On ribosome-binding factor A from a Burkholderiaceae bacterium, this nanobody covers a patch of hydrophobic strand residues, the loops beside them and parts of the flanking helices. All structures here are computed, and each effect comes from comparing modelled interfaces, with nothing measured.

Target: MKPATKPGRGLRIADQIQRDLAEMIQREVSVERAGLVTLTGVEVTPDYAHAKVYFTIIGAPVEAAQQILDNKAGYFHSLLFKRLTIHTIPRLTFVHDESVVRGIEIDRLIDQANKDLSG

Starting nanobody: QVQLQESGGGLVQAGGSLRLSCAASGSTSSIIFMGWYRQAPGKEREFVAGIFSNGNINYADSVKGRFTISRDNDTVYLQMNSLKPEDTAVYYCAAVAQDGDDRGLFLEYWGQGTQVTVSS

The two are predicted to dock like this:
């Protein structure tokens, strides 16, 4: 039901969490020290108790970025509590999004095909 | 709108050295990061080293003390010393550029890759 029509309330909350977390990460996690963390999605359980926050990282080892995000998860949770009006703010679990790594290989092949056509 | 051109890969005996270069062209003034990743057969692509526009440098633990990254304008170099067979991989240049807005929009650019083979 939900993915075929307008986004449901849970999808709108996940989108809001993603936007808020992206802003918080930009402020609290220095790109020049910790690398560029990009959020690729948020999945929230139906009871809003838990959220998986998918991320990618460029410019630093994944393990370092994972540790920084894990250490700040409780802090980000408290910031979301201040910004959102829902009764339950999800506990955050950061998950490295390995699907983006595979997509980079596909994009490279597409770019090569375009170069061949162009030149 | 950034193109990356790698060079410097090849075959070298263990203990030897190679120097990789990556030249960026196009809209390079917005680049905030340039660096190197590598991918060995059957393994995930992994971070090697990178340099940010403010001069900060990150290295993977596995290469610290052996690899040195440096930058000259829009070209980044990776000096690889004391090479080991486990350094054998395709090495990819990567760049991150800021796309216009103050909202943190970033674009990722990747080179075609250059093969580094370290024989024992």
């Amino acid at each position: 039901m939900k993915p075929a029509t307008k986004p449901g309330r849970g999808l709108r909350i996940a989108d809001q969490i993603q936007r808020d977390l992206a802003e918080m990460i930009q402020r609290e996690v220095s790109v020049e020290r910790a690398g560029l963390v990009t959020l690729t999605g948020v999945e929230v359980t139906p009871d809003y108790a838990h959220a998986k926050v998918y991320f990618t990282i460029i410019g630093a080892p994944v393990e370092a970025a994972q540790q920084i995000l894990d250490n700040k998860a409780g802090y980000f949770h408290s910031l979301l509590f201040k910004r959102l009006t829902i009764h339950t703010i999800p506990r955050l679990t950061f998950v490295h999004d390995e699907s983006v790594v595979r997509g980079i290989e596909i994009d490279r092949l597409i770019d090569q095909a375009n170069k061949d056509l162009s030149g | 709108q950034v193109q990356l051109q790698e060079s410097g890969g090849g075959l070298v005996q263990a203990g030897g050295s190679l120097r990789l270069s990556c030249a960026a062209s196009g809209s390079t003034s917005s680049i905030i990061f340039m660096g190197w990743y590598r991918q060995a057969p059957g393994k995930e692509r992994e971070f090697v080293a990178g340099i940010f526009s403010n001069g900060n440098i990150n290295y993977a633990d596995s290469v610290k003390g052996r690899f040195t990254i440096s930058r000259d304008n829009d070209t980044v170099y990776l000096q690889m010393n004391s090479l080991k067979p486990e350094d054998t991989a395709v090495y990819y240049c990567a760049a991150v550029a800021q796309d216009g807005d103050d909202r943190g929009l970033f674009l990722e650019y990747w080179g075609q890759g250059t093969q580094v083979t370290v024989s024992s």

Numbering is sequential along each chain, without an antibody scheme. Mutations are always in the nanobody, and each variant is compared with the baseline, the best design so far.

## Variant 1: CDR1 and CDR3

What does p.Phe33Ile/p.Gly104Leu/p.Glu108Ile do?

Result: Predicted affinity is much lower, and no reliable pose emerges. In the baseline, Phe33 rests on target Gly59, Gly104 grazes target Gln26, and Glu108 lies against target Ile58. Glycine leaves backbone exposed, which a flat ring may cover better than branched isoleucine.

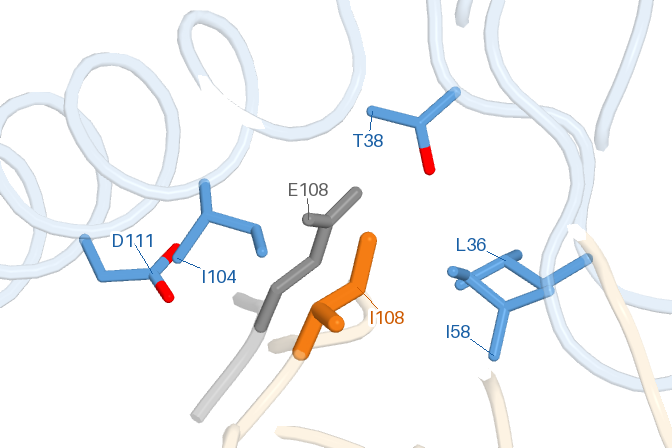
p.Glu108Ile near target Ile58, with the old side chain gray, the new one orange and target residues blue. These views use one predicted model apiece and draw its polar contacts as dashes; the text counts only contacts that most of the models share.

## Variant 2: CDR2 and CDR3

How does p.Phe52Ile/p.Asn56Leu/p.Phe106Val fare?

Result: Predicted affinity falls sharply, with no dependable pose. Two rings go: Phe52, which covers target Val31, Glu32 and Gly59, and Phe106, which meets target Leu36. Smaller replacements may leave gaps, and leucine's side chain cannot replace Asn56's hydrogen bond to the target Glu32 backbone.

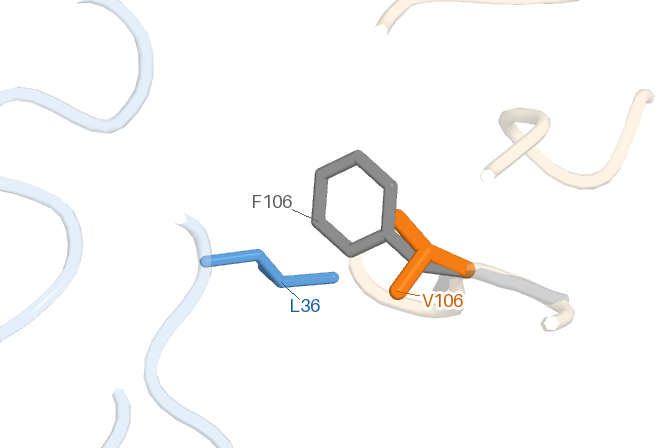
p.Phe106Val beside target Leu36, laid onto the baseline pose.

## Variant 3: all three CDRs

What follows from p.Phe33Met/p.Asn54Ser/p.Asn58Thr/p.Phe106Met?

Result: Predicted affinity is far lower, and the pose is uncertain. Flexible methionines replace the rings on target Gly59 and Leu36. The shorter serine and threonine may fail to reach as Asn54 does to target Glu32, or as Asn58 does in hydrogen bonding to the target Gly59 backbone.

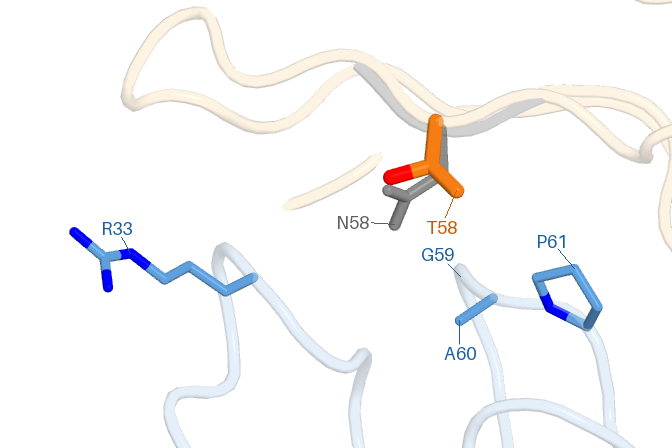
p.Asn58Thr near target Gly59, Ala60 and Pro61, on the baseline pose.

## Variant 4: late CDR3

What about p.Gly104Thr/p.Leu105Ala/p.Glu108Val?

Result: Predicted affinity is higher, and this becomes the baseline. Thr104 settles against target Gln26, which glycine only brushed. Val108 keeps the contact with target Ile58, plausibly suiting that hydrophobic residue better than a charge. Position 105 makes no lasting contact before or after.

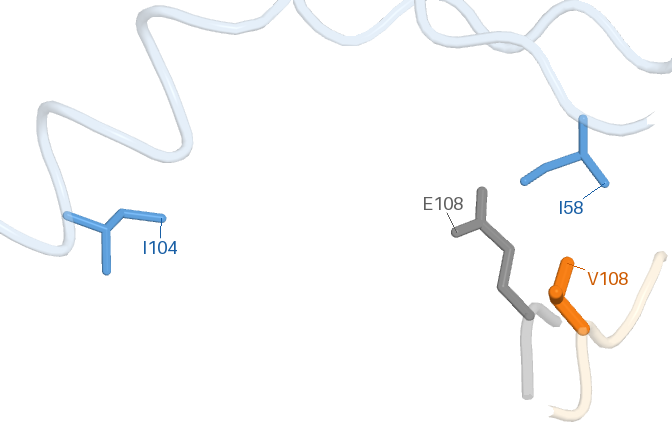
p.Glu108Val beside target Ile58 and Ile104.

## Variant 5: along CDR3

How does the loop respond to p.Gln98Pro/p.Arg103Pro/p.Leu107Asp?

Result: Predicted affinity drops steeply, leaving no credible pose. None of the three original residues touches the target consistently, so contacts do not explain this. Prolines restrict the backbone and may alter the loop's shape.

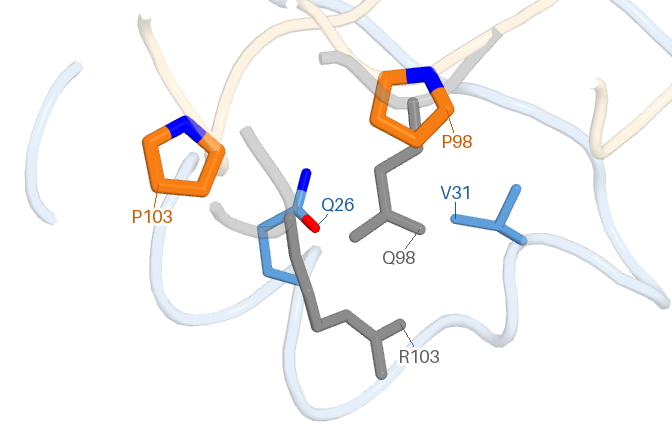
p.Arg103Pro and p.Gln98Pro near target Gln26 and Val31, on the baseline pose.

## Variant 6: CDR2 and CDR3

What changes with p.Asn54Asp/p.Arg103Pro/p.Phe106Tyr?

Result: Predicted affinity is about the same, so the baseline stays. Tyr106 reaches target Val31 as well as Leu36, while Pro103, like arginine, makes no steady contact. Asp54 has less contact with target Glu32 than asparagine did, perhaps through charge repulsion. Gains and losses may cancel.

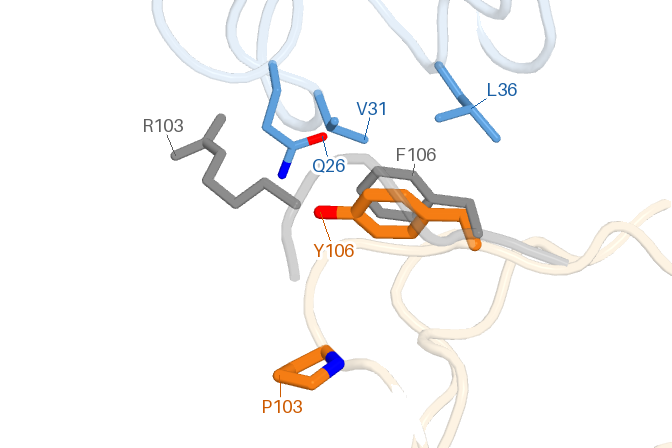
p.Phe106Tyr and p.Arg103Pro near target Gln26, Val31 and Leu36, with the old binder on the new pose.

## Variant 7: all three CDRs

Where does p.Ile32Gln/p.Asn54Tyr/p.Tyr59Trp/p.Arg103Lys lead?

Result: To much lower predicted affinity and no trustworthy pose. In the baseline, Ile32 and Tyr59 only skim target Val31 and Pro61, respectively, and Arg103 has no stable contact. Asn54 sits against target Glu32, where tyrosine may be too bulky.

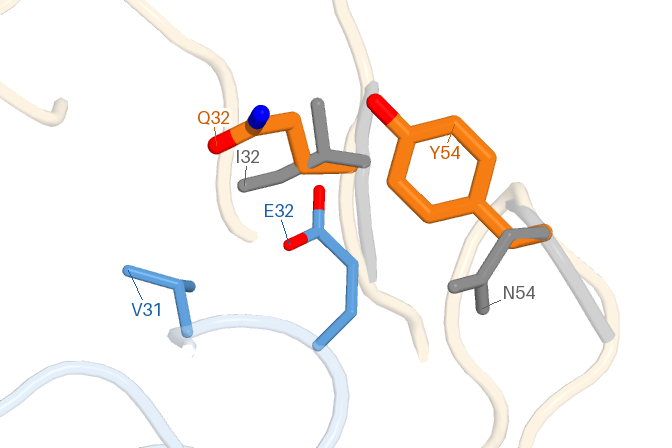
p.Asn54Tyr and p.Ile32Gln near target Val31 and Glu32, on the baseline pose.

## Variant 8: CDR2 and CDR3

What does p.Asn56His/p.Val96Ala/p.Phe106Tyr do?

Result: Predicted affinity is higher, and all three mutations carry forward. Tyr106, which adds a hydroxyl, stays on target Leu36 and hydrogen bonds to target Gln26. His56 keeps the bond to the target Glu32 backbone and adds packing there, while the smaller Ala96 loosens its contact with target Ile58.

Nanobody Ile32 and Phe52 also gain target Leu36, and Asn58 gains a bond to the target Glu32 backbone, although Phe52 and Asn54 stop packing against that glutamate. Tyr106 also appeared in variant 6 without a net gain, so the combination may matter.

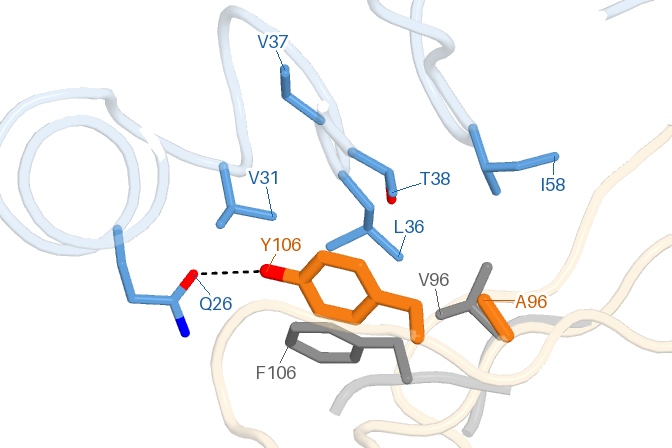
p.Phe106Tyr and p.Val96Ala near target Gln26, Leu36 and Ile58, with the old binder on the new pose.

## Variant 9: all three CDRs

How does p.Phe33Thr/p.His56Leu/p.Arg103Asn/p.Thr104Met compare?

Result: Its predicted affinity is far lower, with no convincing pose. Threonine probably covers less of target Ile58 and Gly59 than Phe33, and leucine lacks His56's polar atoms for bonding to target Glu32. Arg103 bonds to target Gln26 through backbone, which asparagine could retain, but methionine may crowd Thr104's place against target Ala22.

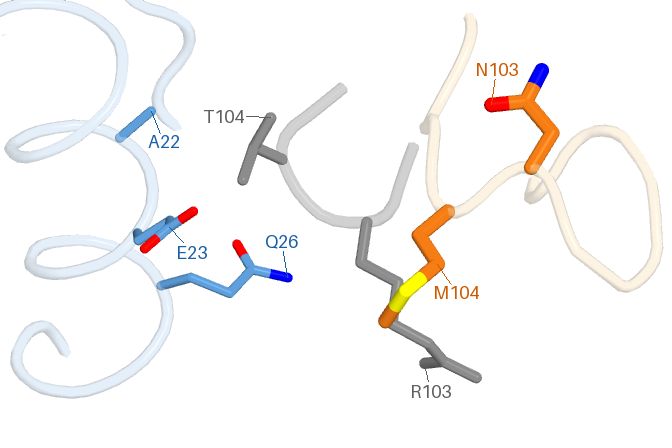
p.Thr104Met and p.Arg103Asn near target Ala22 and Gln26, on the baseline pose.

## Variant 10: CDR1 and CDR3

What happens with p.Ile32Leu/p.Gln98Pro/p.Thr104Tyr/p.Val108Glu?

Result: Predicted affinity is much lower, and the pose is unresolved. Leucine reshapes the residue on target Leu36, and proline replaces one that hardly meets target Gln26. Likelier problems are a large ring where Thr104 meets target Ala22 and a charge where Val108 meets target Ile58.

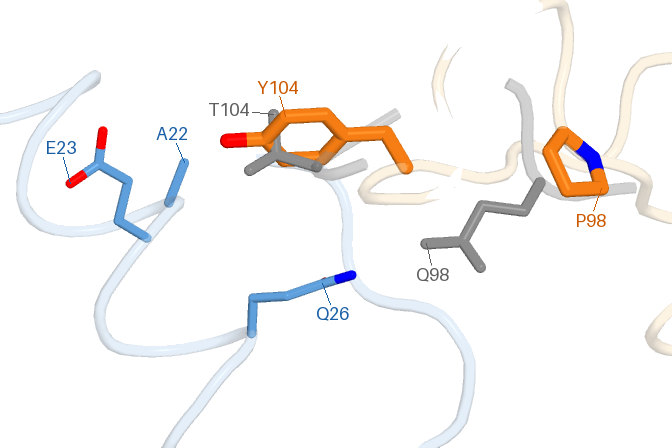
p.Thr104Tyr and p.Gln98Pro near target Ala22 and Gln26, on the baseline pose.

## Variant 11: along CDR3

What comes of p.Gln98Pro/p.Arg103Pro/p.Leu107Asp/p.Val108Gln?

Result: Predicted affinity is higher, making this the baseline. Gln108 preserves the contact with target Ile58. Pro98 and Asp107 make no steady contacts, and Pro103 gives up arginine's backbone bond to target Gln26. Elsewhere, Tyr106 gains packing on target Val37 and a backbone hydrogen bond to target Thr38, and Ala96 closes on target Ile58 as Trp110 leaves it.

Three of these mutations fared badly together in variant 5. Their effect seems to depend on context, whether Gln108, the variant 8 mutations or both.

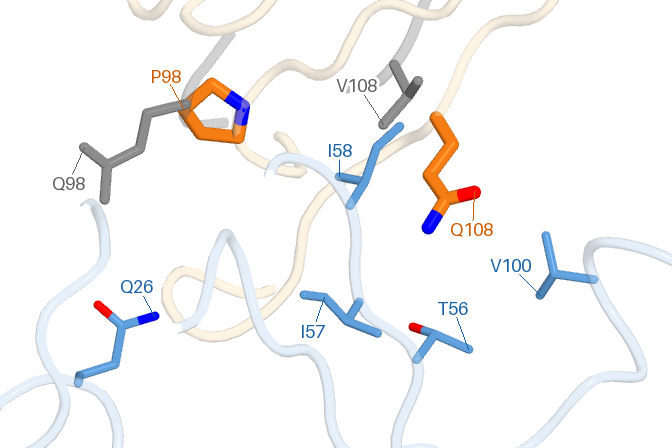
p.Val108Gln and p.Gln98Pro with target Gln26 and Ile58.

## Variant 12: CDR1 and CDR3

What is the effect of p.Ile32Phe/p.Pro103Met/p.Tyr106Ser?

Result: Predicted affinity falls a long way, without a reliable pose. Serine keeps a hydroxyl but probably cannot span target Gln26, Leu36 and Val37 as Tyr106 does. Phenylalanine may also crowd Ile32's spot on target Leu36, while Pro103 has only a glancing contact with target Gln26 to lose.

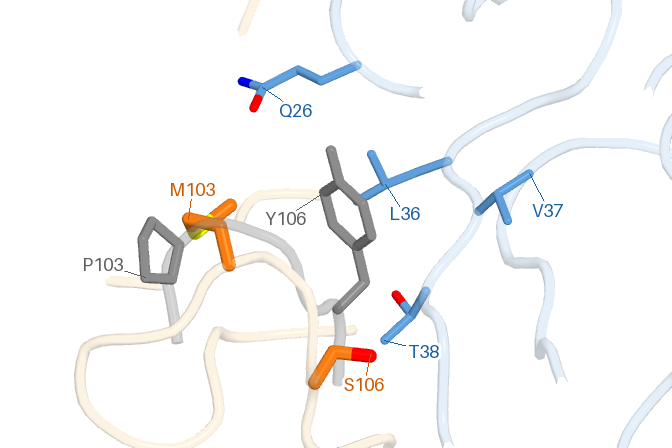
p.Tyr106Ser and p.Pro103Met near target Gln26, Leu36, Val37 and Thr38.

## Variant 13: CDR1 and CDR3

How about p.Phe33Val/p.Thr104Tyr/p.Gln108Glu?

Result: Predicted affinity is far lower, and no pose is dependable. Target Ile58 loses the neighboring Phe33 ring and faces a charge in place of Gln108. Tyrosine may also overfill the space Thr104 occupies against target Ala22 and Gln26.

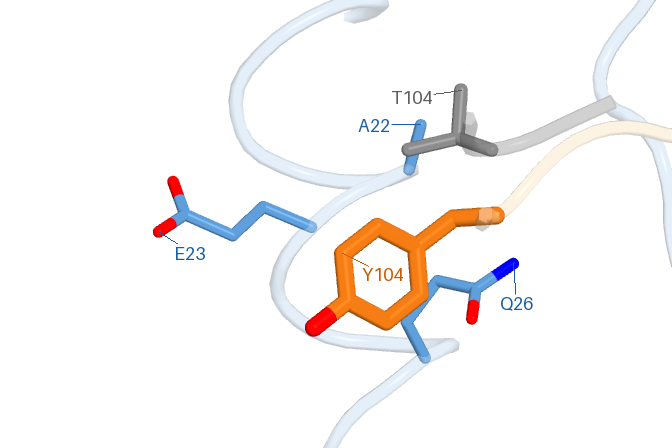
p.Thr104Tyr near target Ala22, Glu23 and Gln26, on the baseline pose.

## Variant 14: all three CDRs

What does p.Phe33Ser/p.Asn54Tyr/p.Thr104Leu/p.Tyr106Asn bring?

Result: Much lower predicted affinity, with the pose in doubt. Small polar residues replace the rings on target Ile58 and Leu36, probably sacrificing packing. Meanwhile, larger ones replace Asn54, now hydrogen bonded to target Glu32, and Thr104, against target Ala22 and Gln26.

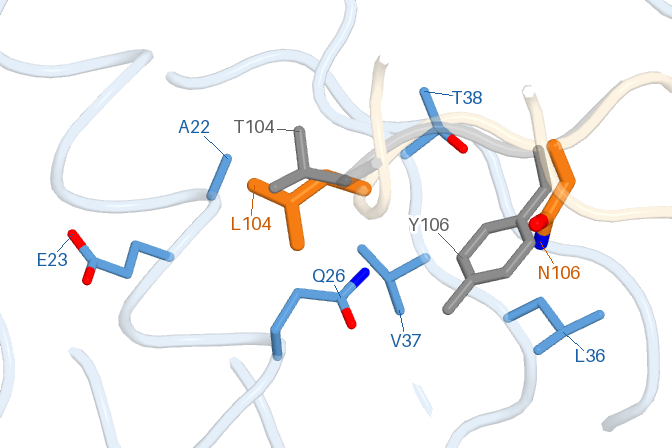
p.Tyr106Asn and p.Thr104Leu near target Ala22, Gln26 and Leu36, on the baseline pose.

## Variant 15: CDR2 and CDR3

How does p.Asn58Asp/p.Ala95Val/p.Thr104Arg/p.Ala105Val fare?

Result: Predicted affinity drops heavily, and no clear pose remains. Asn58 bonds to the backbone of target Glu32 and Gly59, and aspartate lacks its hydrogen-donating amide. Arginine is much longer than Thr104, and the valines add bulk where Ala95 and Ala105 graze target Ile58 and Thr38, respectively.

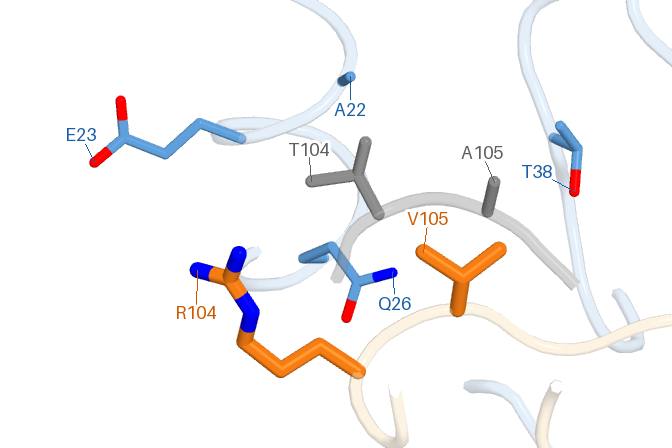
p.Thr104Arg and p.Ala105Val near target Ala22, Gln26 and Thr38, on the baseline pose.

## Variant 16: CDR1 and CDR3

What follows from p.Ile32Leu/p.Phe33Val/p.Ala105Gly/p.Gln108Glu?

Result: Predicted affinity is much lower, and the pose shifts. Leu32 stays on target Leu36, joined by Val33, which abandons phenylalanine's place on target Ile58 and Gly59. Gly105 brushes target Gln26 instead of Thr38. Glu108 keeps target Ile58 and gains a hydrogen bond to target Thr56. That apparently cannot offset Tyr106 losing its bonds to target Gln26 and Thr38, and Thr104 its packing on target Gln26.

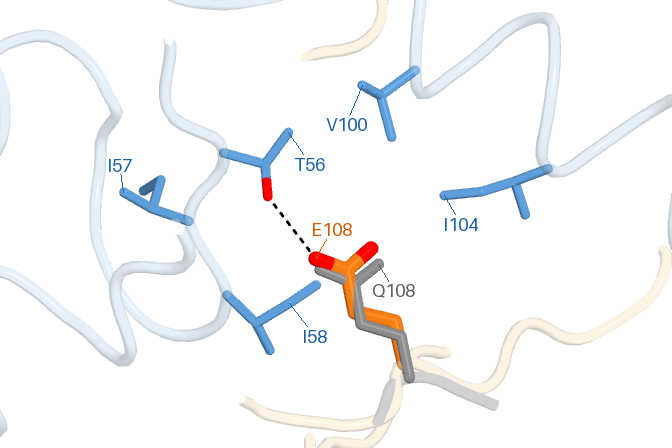
p.Gln108Glu beside target Thr56 and Ile58.

## What the target wants

The best design is variant 11, which also carries the changes from variants 4 and 8. Its predicted affinity is far higher than the starting nanobody's, and its modelled interface is moderately confident.

Final nanobody: QVQLQESGGGLVQAGGSLRLSCAASGSTSSIIFMGWYRQAPGKEREFVAGIFSNGHINYADSVKGRFTISRDNDTVYLQMNSLKPEDTAVYYCAAAAPDGDDPTAYDQYWGQGTQVTVSS

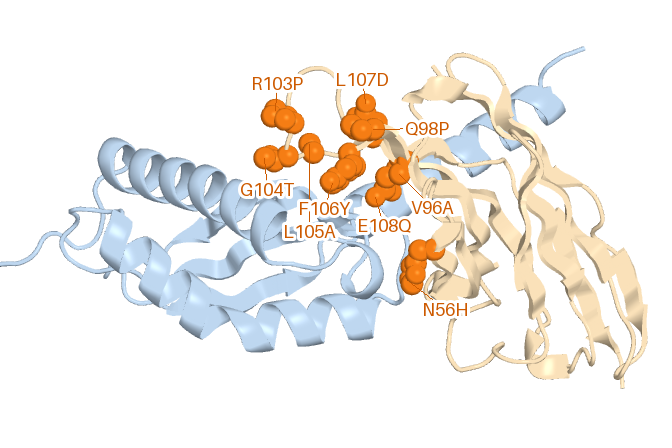
The final complex, with the target pale blue, the nanobody pale orange and side chains that differ from the start as orange spheres.

Every variant changes several residues, so individual preferences are inferences. The predictions favor aromatic cover for the hydrophobic patch: Phe33 on target Ile58 and Gly59, Phe52 on target Val31, Leu36 and Gly59, and Tyr106 on target Leu36 and Val37, with bonds to target Gln26 and Thr38. In the unchanged framework, Tyr37 and Phe47 also meet the target's Gly59 loop.

Around target Glu32, they favor neutral hydrogen-bonding side chains such as Asn54, His56 and Asn58. Against target Ala22 and Gln26, they favor compact Thr104, and beside target Ile58, an uncharged valine or glutamine at 108.

The changes to avoid, each seen only in variants with much lower predicted affinity, are losing the ring at nanobody position 33, 52 or 106, putting tyrosine at 54 or leucine at 56, enlarging 104 beyond threonine, and restoring glutamate at 108.